The target is a DZANK-type domain-containing protein from Bacillota, and the sequence here may be just one domain of it. Its binding site combines hydrophobic side chains with many acidic ones, spread over helices, loops and the C-terminal tail.

Target sequence: MIYDDGFAMDVNLRVTQCPKCGNEQFSNEAEFCRICGVSLYNLCEGEDIYDYNGKFDHHEEHKNSGNARFCEKCGRPTYFFKEAFLLPYDDVREEYVERYLKANPTAISGNTVMVLTGVSDDNDDLPF

The starting design is an 80-residue minibinder that meets the site with two helices.

Starting sequence: SNLSEKERKRILFEMIHQYRILIYNMWLEKQGMIAEYRAMMRNGASEEEIERLRKAYQKLKKNKKAALAMYRYLKELLAQ

All structures here are computed, so read every effect on binding as a prediction, not a measurement. Each trial makes one or more substitutions in the binder and is compared with the working design, the best one up to that point.

What does W27E do in the binder's first helix?

Prediction: Affinity decreases sharply. Trp27 lies against the target's Phe81 and Pro88 and hydrogen-bonds to Asp90, whereas the Glu27 variant cannot be placed reliably on the target. Losing a broad ring and bringing negative charge near Asp90 probably both hurt. Trp27 stays.

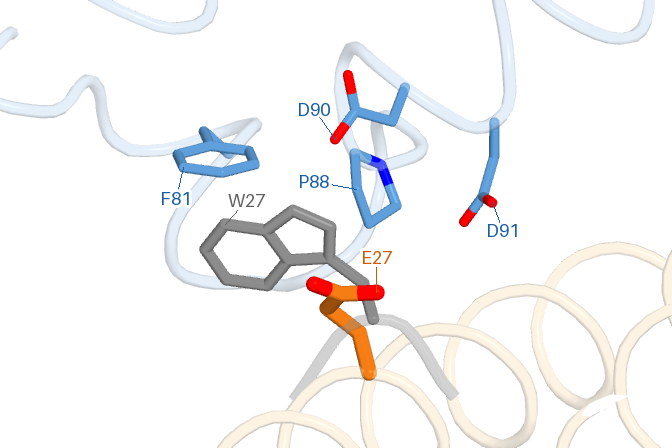
W27E near the target's Phe81, Pro88, Asp90 and Asp91, with the old side chain gray, the new one orange and target residues blue. Dashes in these pictures mark polar contacts in a single prediction; only those that persist from model to model count as bonds in the text.

How does Y71T, in the second helix, compare?

Prediction: The substitution is harmless, but no improvement. Tyr71 touches the target's Leu87, while the shorter threonine makes no lasting contact. Other contacts come and go along the binder, and the tyrosine ring appears dispensable. The working design is unchanged.

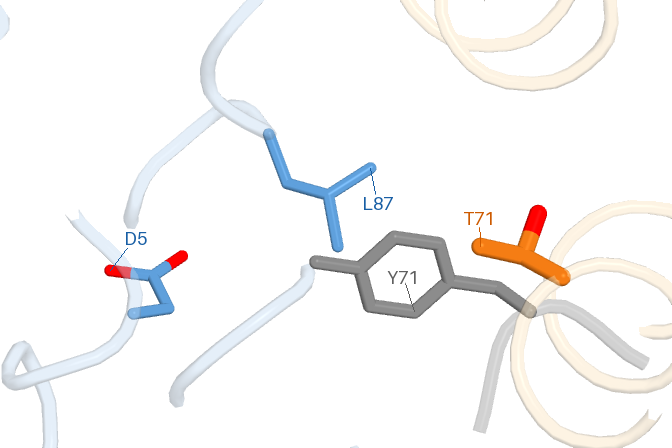
Y71T with the target's Asp5 and Leu87.

What follows from F13K, early in the first helix?

Prediction: Affinity increases. Phe13 rests on the target's Gln17, Cys21 and Gly22, and Lys13 has no stable partner. The binder's His17 and Arg20 give up some contacts, while its His17, Ile23 and Tyr24 gain the target's Ala84, Pro88 and Lys82, respectively. Releasing the phenylalanine may let the helix settle better, and positive charge may suit this acidic target. F13K is carried forward.

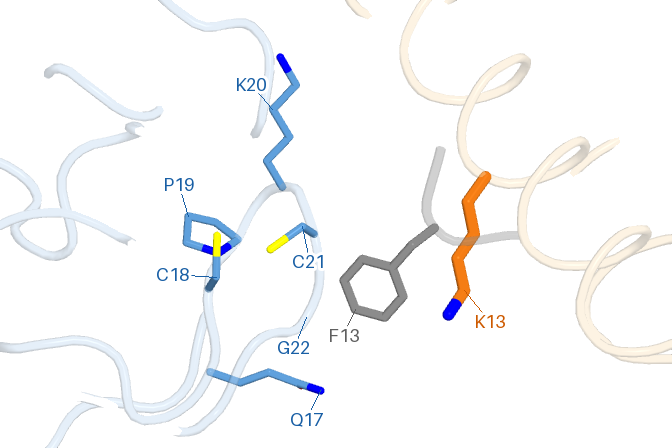
F13K beside the target's stretch from Gln17 to Gly22.

How do R20Q, I21K and I23L fare together in the first helix?

Prediction: The combination is computed to be favorable. Gln20 still touches the target's Ala84, but lacks the arginine's hydrogen bond to that backbone and its contact with Leu87. Lys21 lies against Ala84, which Ile21 only grazes, and Leu23 keeps Leu87 while letting go of Pro88. Elsewhere, the binder's His17 gains a hydrogen bond to the target's Glu83 backbone, and Lys64 a salt bridge to its Glu94. No single substitution can be credited, and all three join the working design.

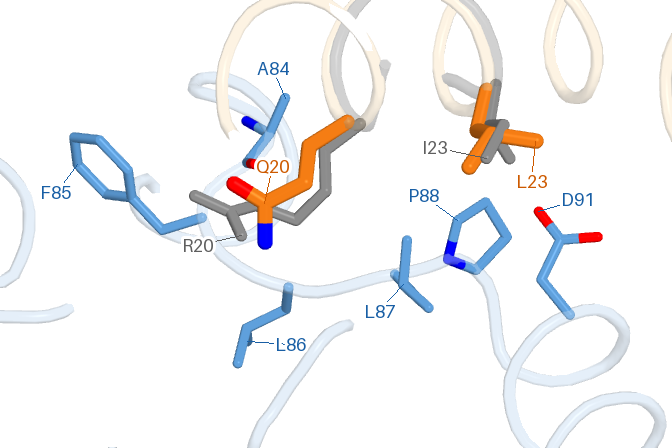
R20Q and I23L with the target's Ala84 to Pro88 and Asp91.

What is the effect of Y71R in the second helix?

Prediction: Binding strengthens. Arginine keeps the tyrosine's contact with the target's Leu87, and the binder's Gln20 gains a hydrogen bond to the target's Ala84 backbone. A long, positive side chain plausibly suits a leucine with acidic neighbors, although Arg71 forms no salt bridge here. Y71R is kept.

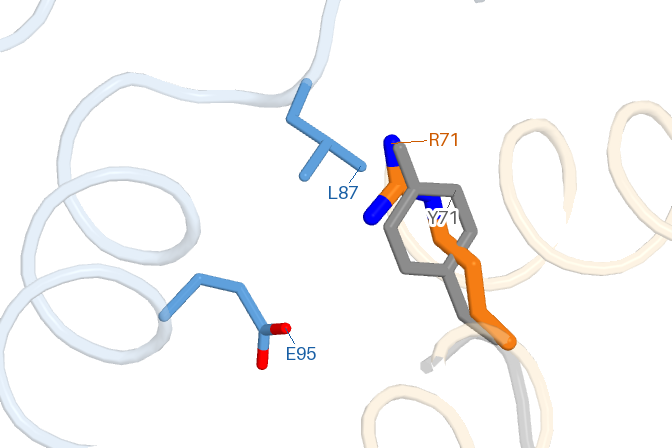
Y71R with the target's Leu87 and Glu95.

What happens with Y37E, L53Q and R71Q, spread over both helices?

Prediction: Affinity decreases substantially. Glu37 still meets the target's Leu126, Pro127 and Phe128, but puts a charge against these hydrophobic residues. Gln53 loses the leucine's contact with Phe128, and Gln71 hardly reaches Leu87. The binder's Ile34 also parts from the target's tail. A more polar surface probably suits that tail poorly, though the blame cannot be divided. None of the three is adopted.

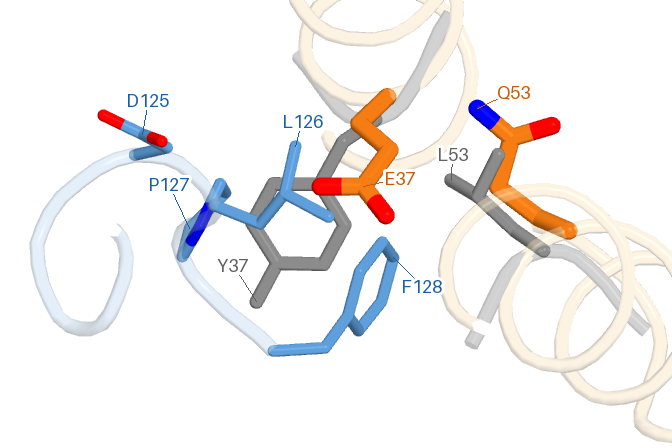
Y37E and L53Q with the target's Asp125, Leu126, Pro127 and Phe128.

Where does R72A, in the second helix, leave the design?

Prediction: Affinity is essentially unchanged. Arg72 forms a salt bridge with the target's Glu95 and touches Glu98, and alanine does neither. The binder's Arg71 pairs with Glu95 instead, which may compensate. The working design keeps Arg72.

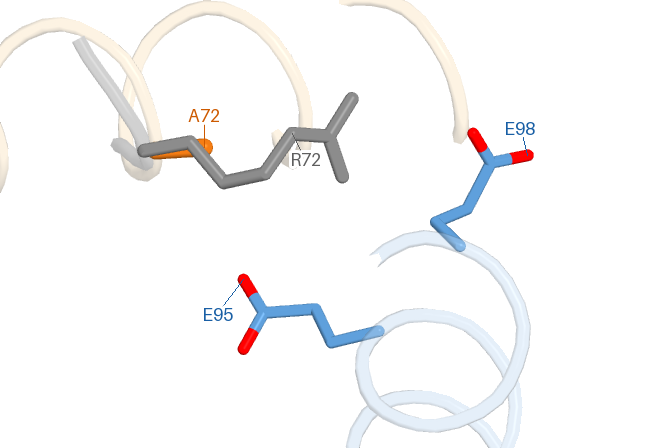
R72A with the target's Glu95 and Glu98.

What does L23E do in the first helix?

Prediction: The substitution is harmful. Leu23 sits against the target's Leu87, whereas Glu23 lies by Asp91, bringing negative charges together. Repulsion and the lost hydrophobic contact are likely causes. Leu23 stays.

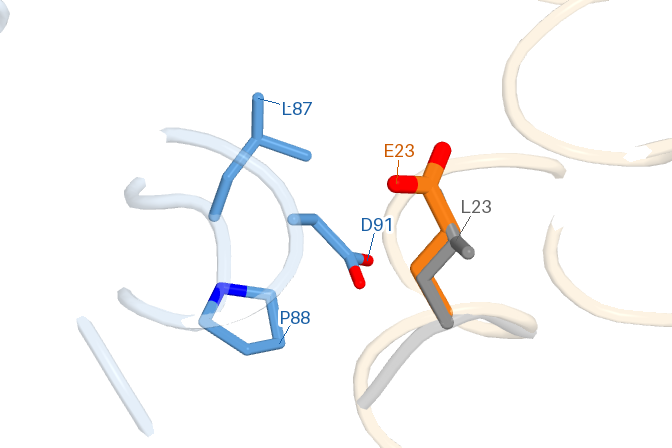
L23E with the target's Leu87, Pro88 and Asp91.

How does R71K compare in the second helix?

Prediction: Binding weakens. Lysine retains both the positive charge and the contact with the target's Leu87, but the binder's Glu76 loses its salt bridge to the target's Lys102. Arginine's broader, flat end may fit better, though the local contacts do not explain the difference. Arg71 remains.

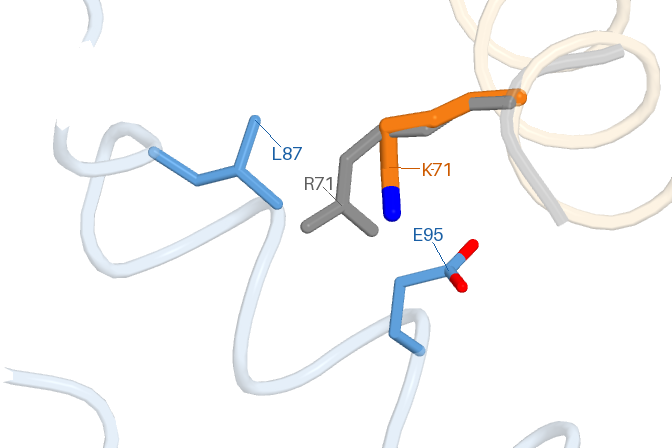
R71K with the target's Leu87 and Glu95.

What comes of combining R54H, K64Y and L68N along the second helix?

Prediction: The set is computed to be unfavorable. His54 keeps the arginine's contact with the target's Phe128 and adds a hydrogen bond to its backbone. Tyr64 trades the lysine's salt bridges with Asp91 and Glu94 for a hydrogen bond to Asp91. Asn68 only brushes the acidic helix that Leu68 covers at Asp91, Glu94 and Glu95. The binder's Leu23 and Lys30 also lose their partners. These losses may outweigh the new bonds, and the set is dropped.

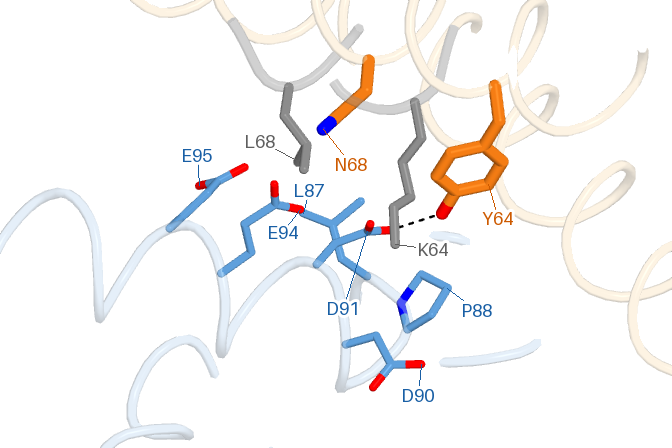
K64Y and L68N with the target's Leu87, Pro88, Asp90, Asp91, Glu94 and Glu95.

How do R54A, K64R and K65M fare on the same helix?

Prediction: Together they are neutral. Ala54 still touches the target's Phe128. Arg64 keeps the salt bridge to Asp91, loses the one to Glu94 and hydrogen-bonds to the Asp90 backbone. Met65 rests against Glu94, which Lys65 scarcely reaches. Retaining positive charge at 64 may help preserve the interface. The working design stays as it is.

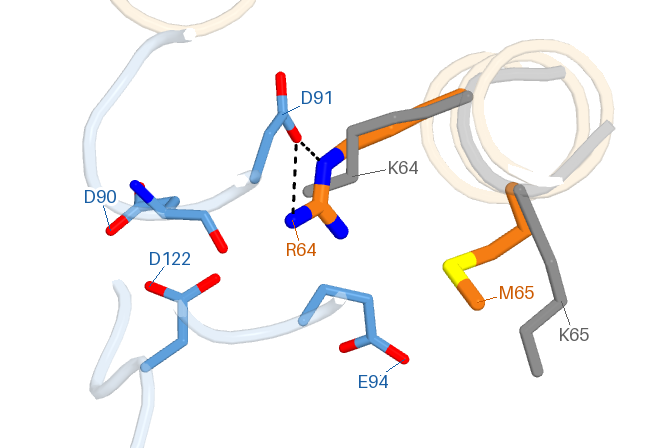
K64R and K65M with the target's Asp90, Asp91, Glu94 and Asp122.

What is the effect of Y37V, late in the first helix?

Prediction: The substitution is harmless. Like tyrosine, valine touches the target's Leu126, Pro127 and Phe128, although the binder's Arg38 and Glu76 lose their salt bridges. A smaller hydrophobic side chain seems sufficient here. With nothing gained, Tyr37 stays.

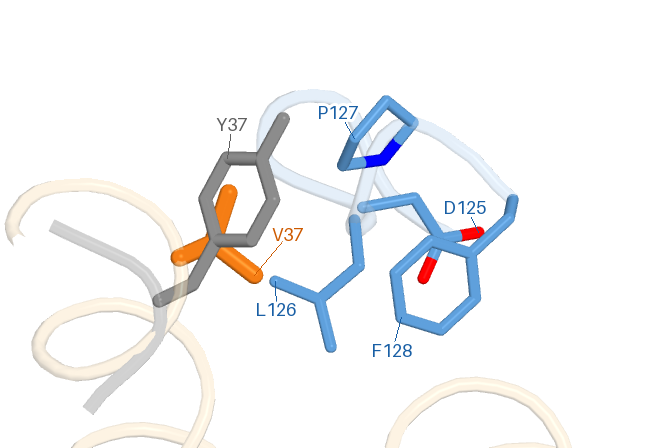
Y37V with the target's Asp125 to Phe128.

What does K30R do in the first helix?

Prediction: Affinity holds about level. Lys30 pairs with the target's Asp90, and arginine reaches Asp125 as well. An added salt bridge may bring little when water competes for the charges. Lys30 is retained.

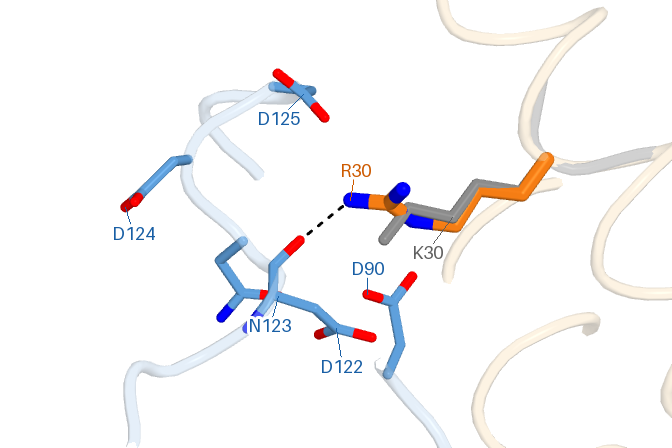
K30R with the target's Asp90 and Asp122 to Asp125.

What happens when H17L, K21V and L23H are combined in the first helix?

Prediction: Binding weakens greatly. In the working design, His17 hydrogen-bonds to the target's Glu83 backbone and touches Ala84 and Phe85, Lys21 meets Ala84, and Leu23 meets Leu87. The variant has no dependable bound arrangement, so its contacts cannot be read. Leucine could not supply the histidine's hydrogen bond, but this trial isolates no cause. All three are discarded.

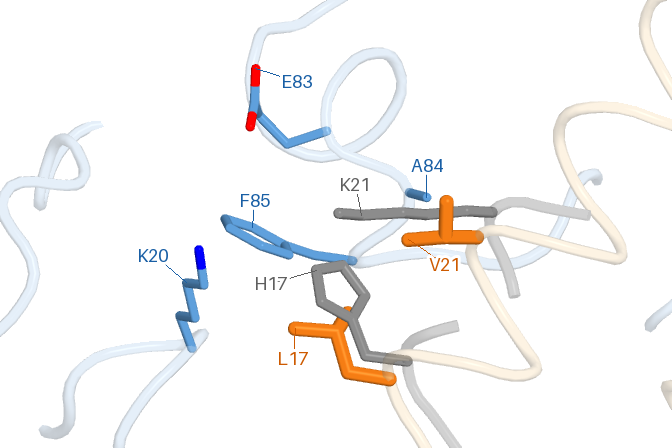
H17L and K21V with the target's Lys20, Glu83, Ala84 and Phe85.

How does R72M compare in the second helix?

Prediction: Affinity shows no clear change. Methionine lies against the target's Glu95 and Glu98 without the arginine's salt bridge, and the binder's Arg71 again takes up Glu95. As with alanine, charge at 72 appears optional. The working design is unchanged.

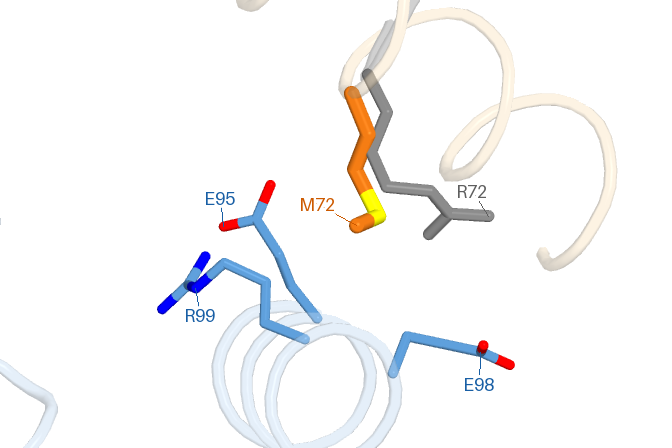
R72M with the target's Glu95, Glu98 and Arg99.

What does L23H do on its own?

Prediction: It is strongly harmful. His23 keeps the leucine's contact with the target's Leu87, adds Pro88 and hydrogen-bonds to Asp91. Meanwhile, the binder's Lys64 and Glu76 lose salt bridges to the target's Glu94 and Lys102. Together with L23E, this suggests that the spot prefers an aliphatic side chain, even when a polar one finds a partner. L23H could by itself account for much of the earlier triple substitution's decline. Leu23 stays.

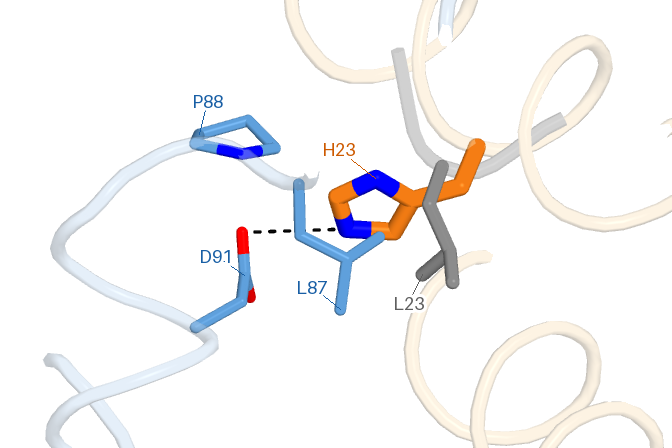
L23H with the target's Leu87, Pro88 and Asp91.

What follows from I34M in the first helix?

Prediction: The substitution is neutral. Ile34 touches the target's Asp125 and Leu126, while methionine keeps Leu126 and exchanges Asp125 for Asp124. The binder's Arg38 loses its salt bridge to Asp125. Either hydrophobic side chain seems able to cover Leu126, and Ile34 remains.

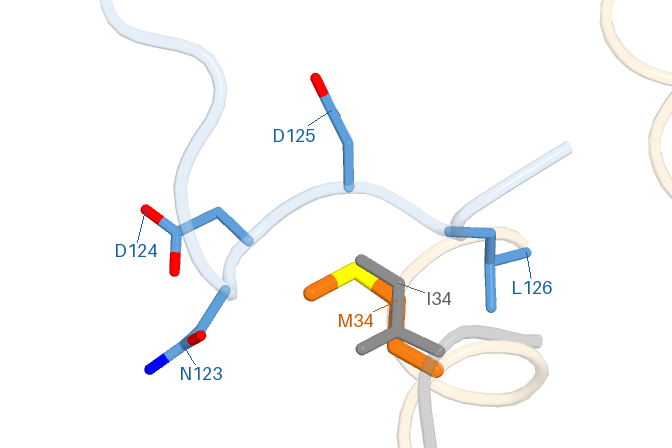
I34M with the target's Asn123, Asp124, Asp125 and Leu126.

The best design overall carries F13K, R20Q, I21K, I23L and Y71R. It is predicted to bind far better than the starting design, and its interface is modeled with confidence.

Final sequence: SNLSEKERKRILKEMIHQYQKLLYNMWLEKQGMIAEYRAMMRNGASEEEIERLRKAYQKLKKNKKAALAMRRYLKELLAQ

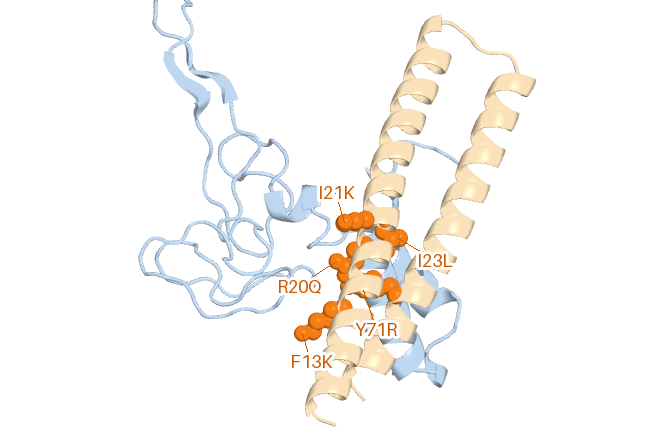
The final complex, with the target pale blue, the binder pale orange and side chains that differ from the start shown as orange spheres.

For this target, the predictions favor a hydrophobic center bordered by positive charge. On the binder's first helix, that means Trp27 against the target's Phe70, Phe81 and Pro88, and an aliphatic residue such as Leu23 against Leu87. The binder's His17, Gln20 and Lys21 line the target's Glu83 to Phe85 segment, with backbone hydrogen bonds from the first two, though none is tested alone. Lysine is preferred to phenylalanine at binder position 13, and arginine is the best residue tried at 71.

The target's Leu126 to Phe128 tail appears to want hydrophobic cover from binder positions 34, 37, 53 and 57, with some freedom of shape at 34 and 37. Its Asp90 and Asp91 pair with lysine or arginine at binder positions 30 and 64, while position 72 is forgiving. The predictions argue against glutamate at 27 and against glutamate or histidine at 23. Less directly, from combined substitutions, they discourage making 37 and 53 polar or giving up both the charge at 64 and the leucine at 68. An extra hydrogen bond or salt bridge does not by itself raise predicted affinity.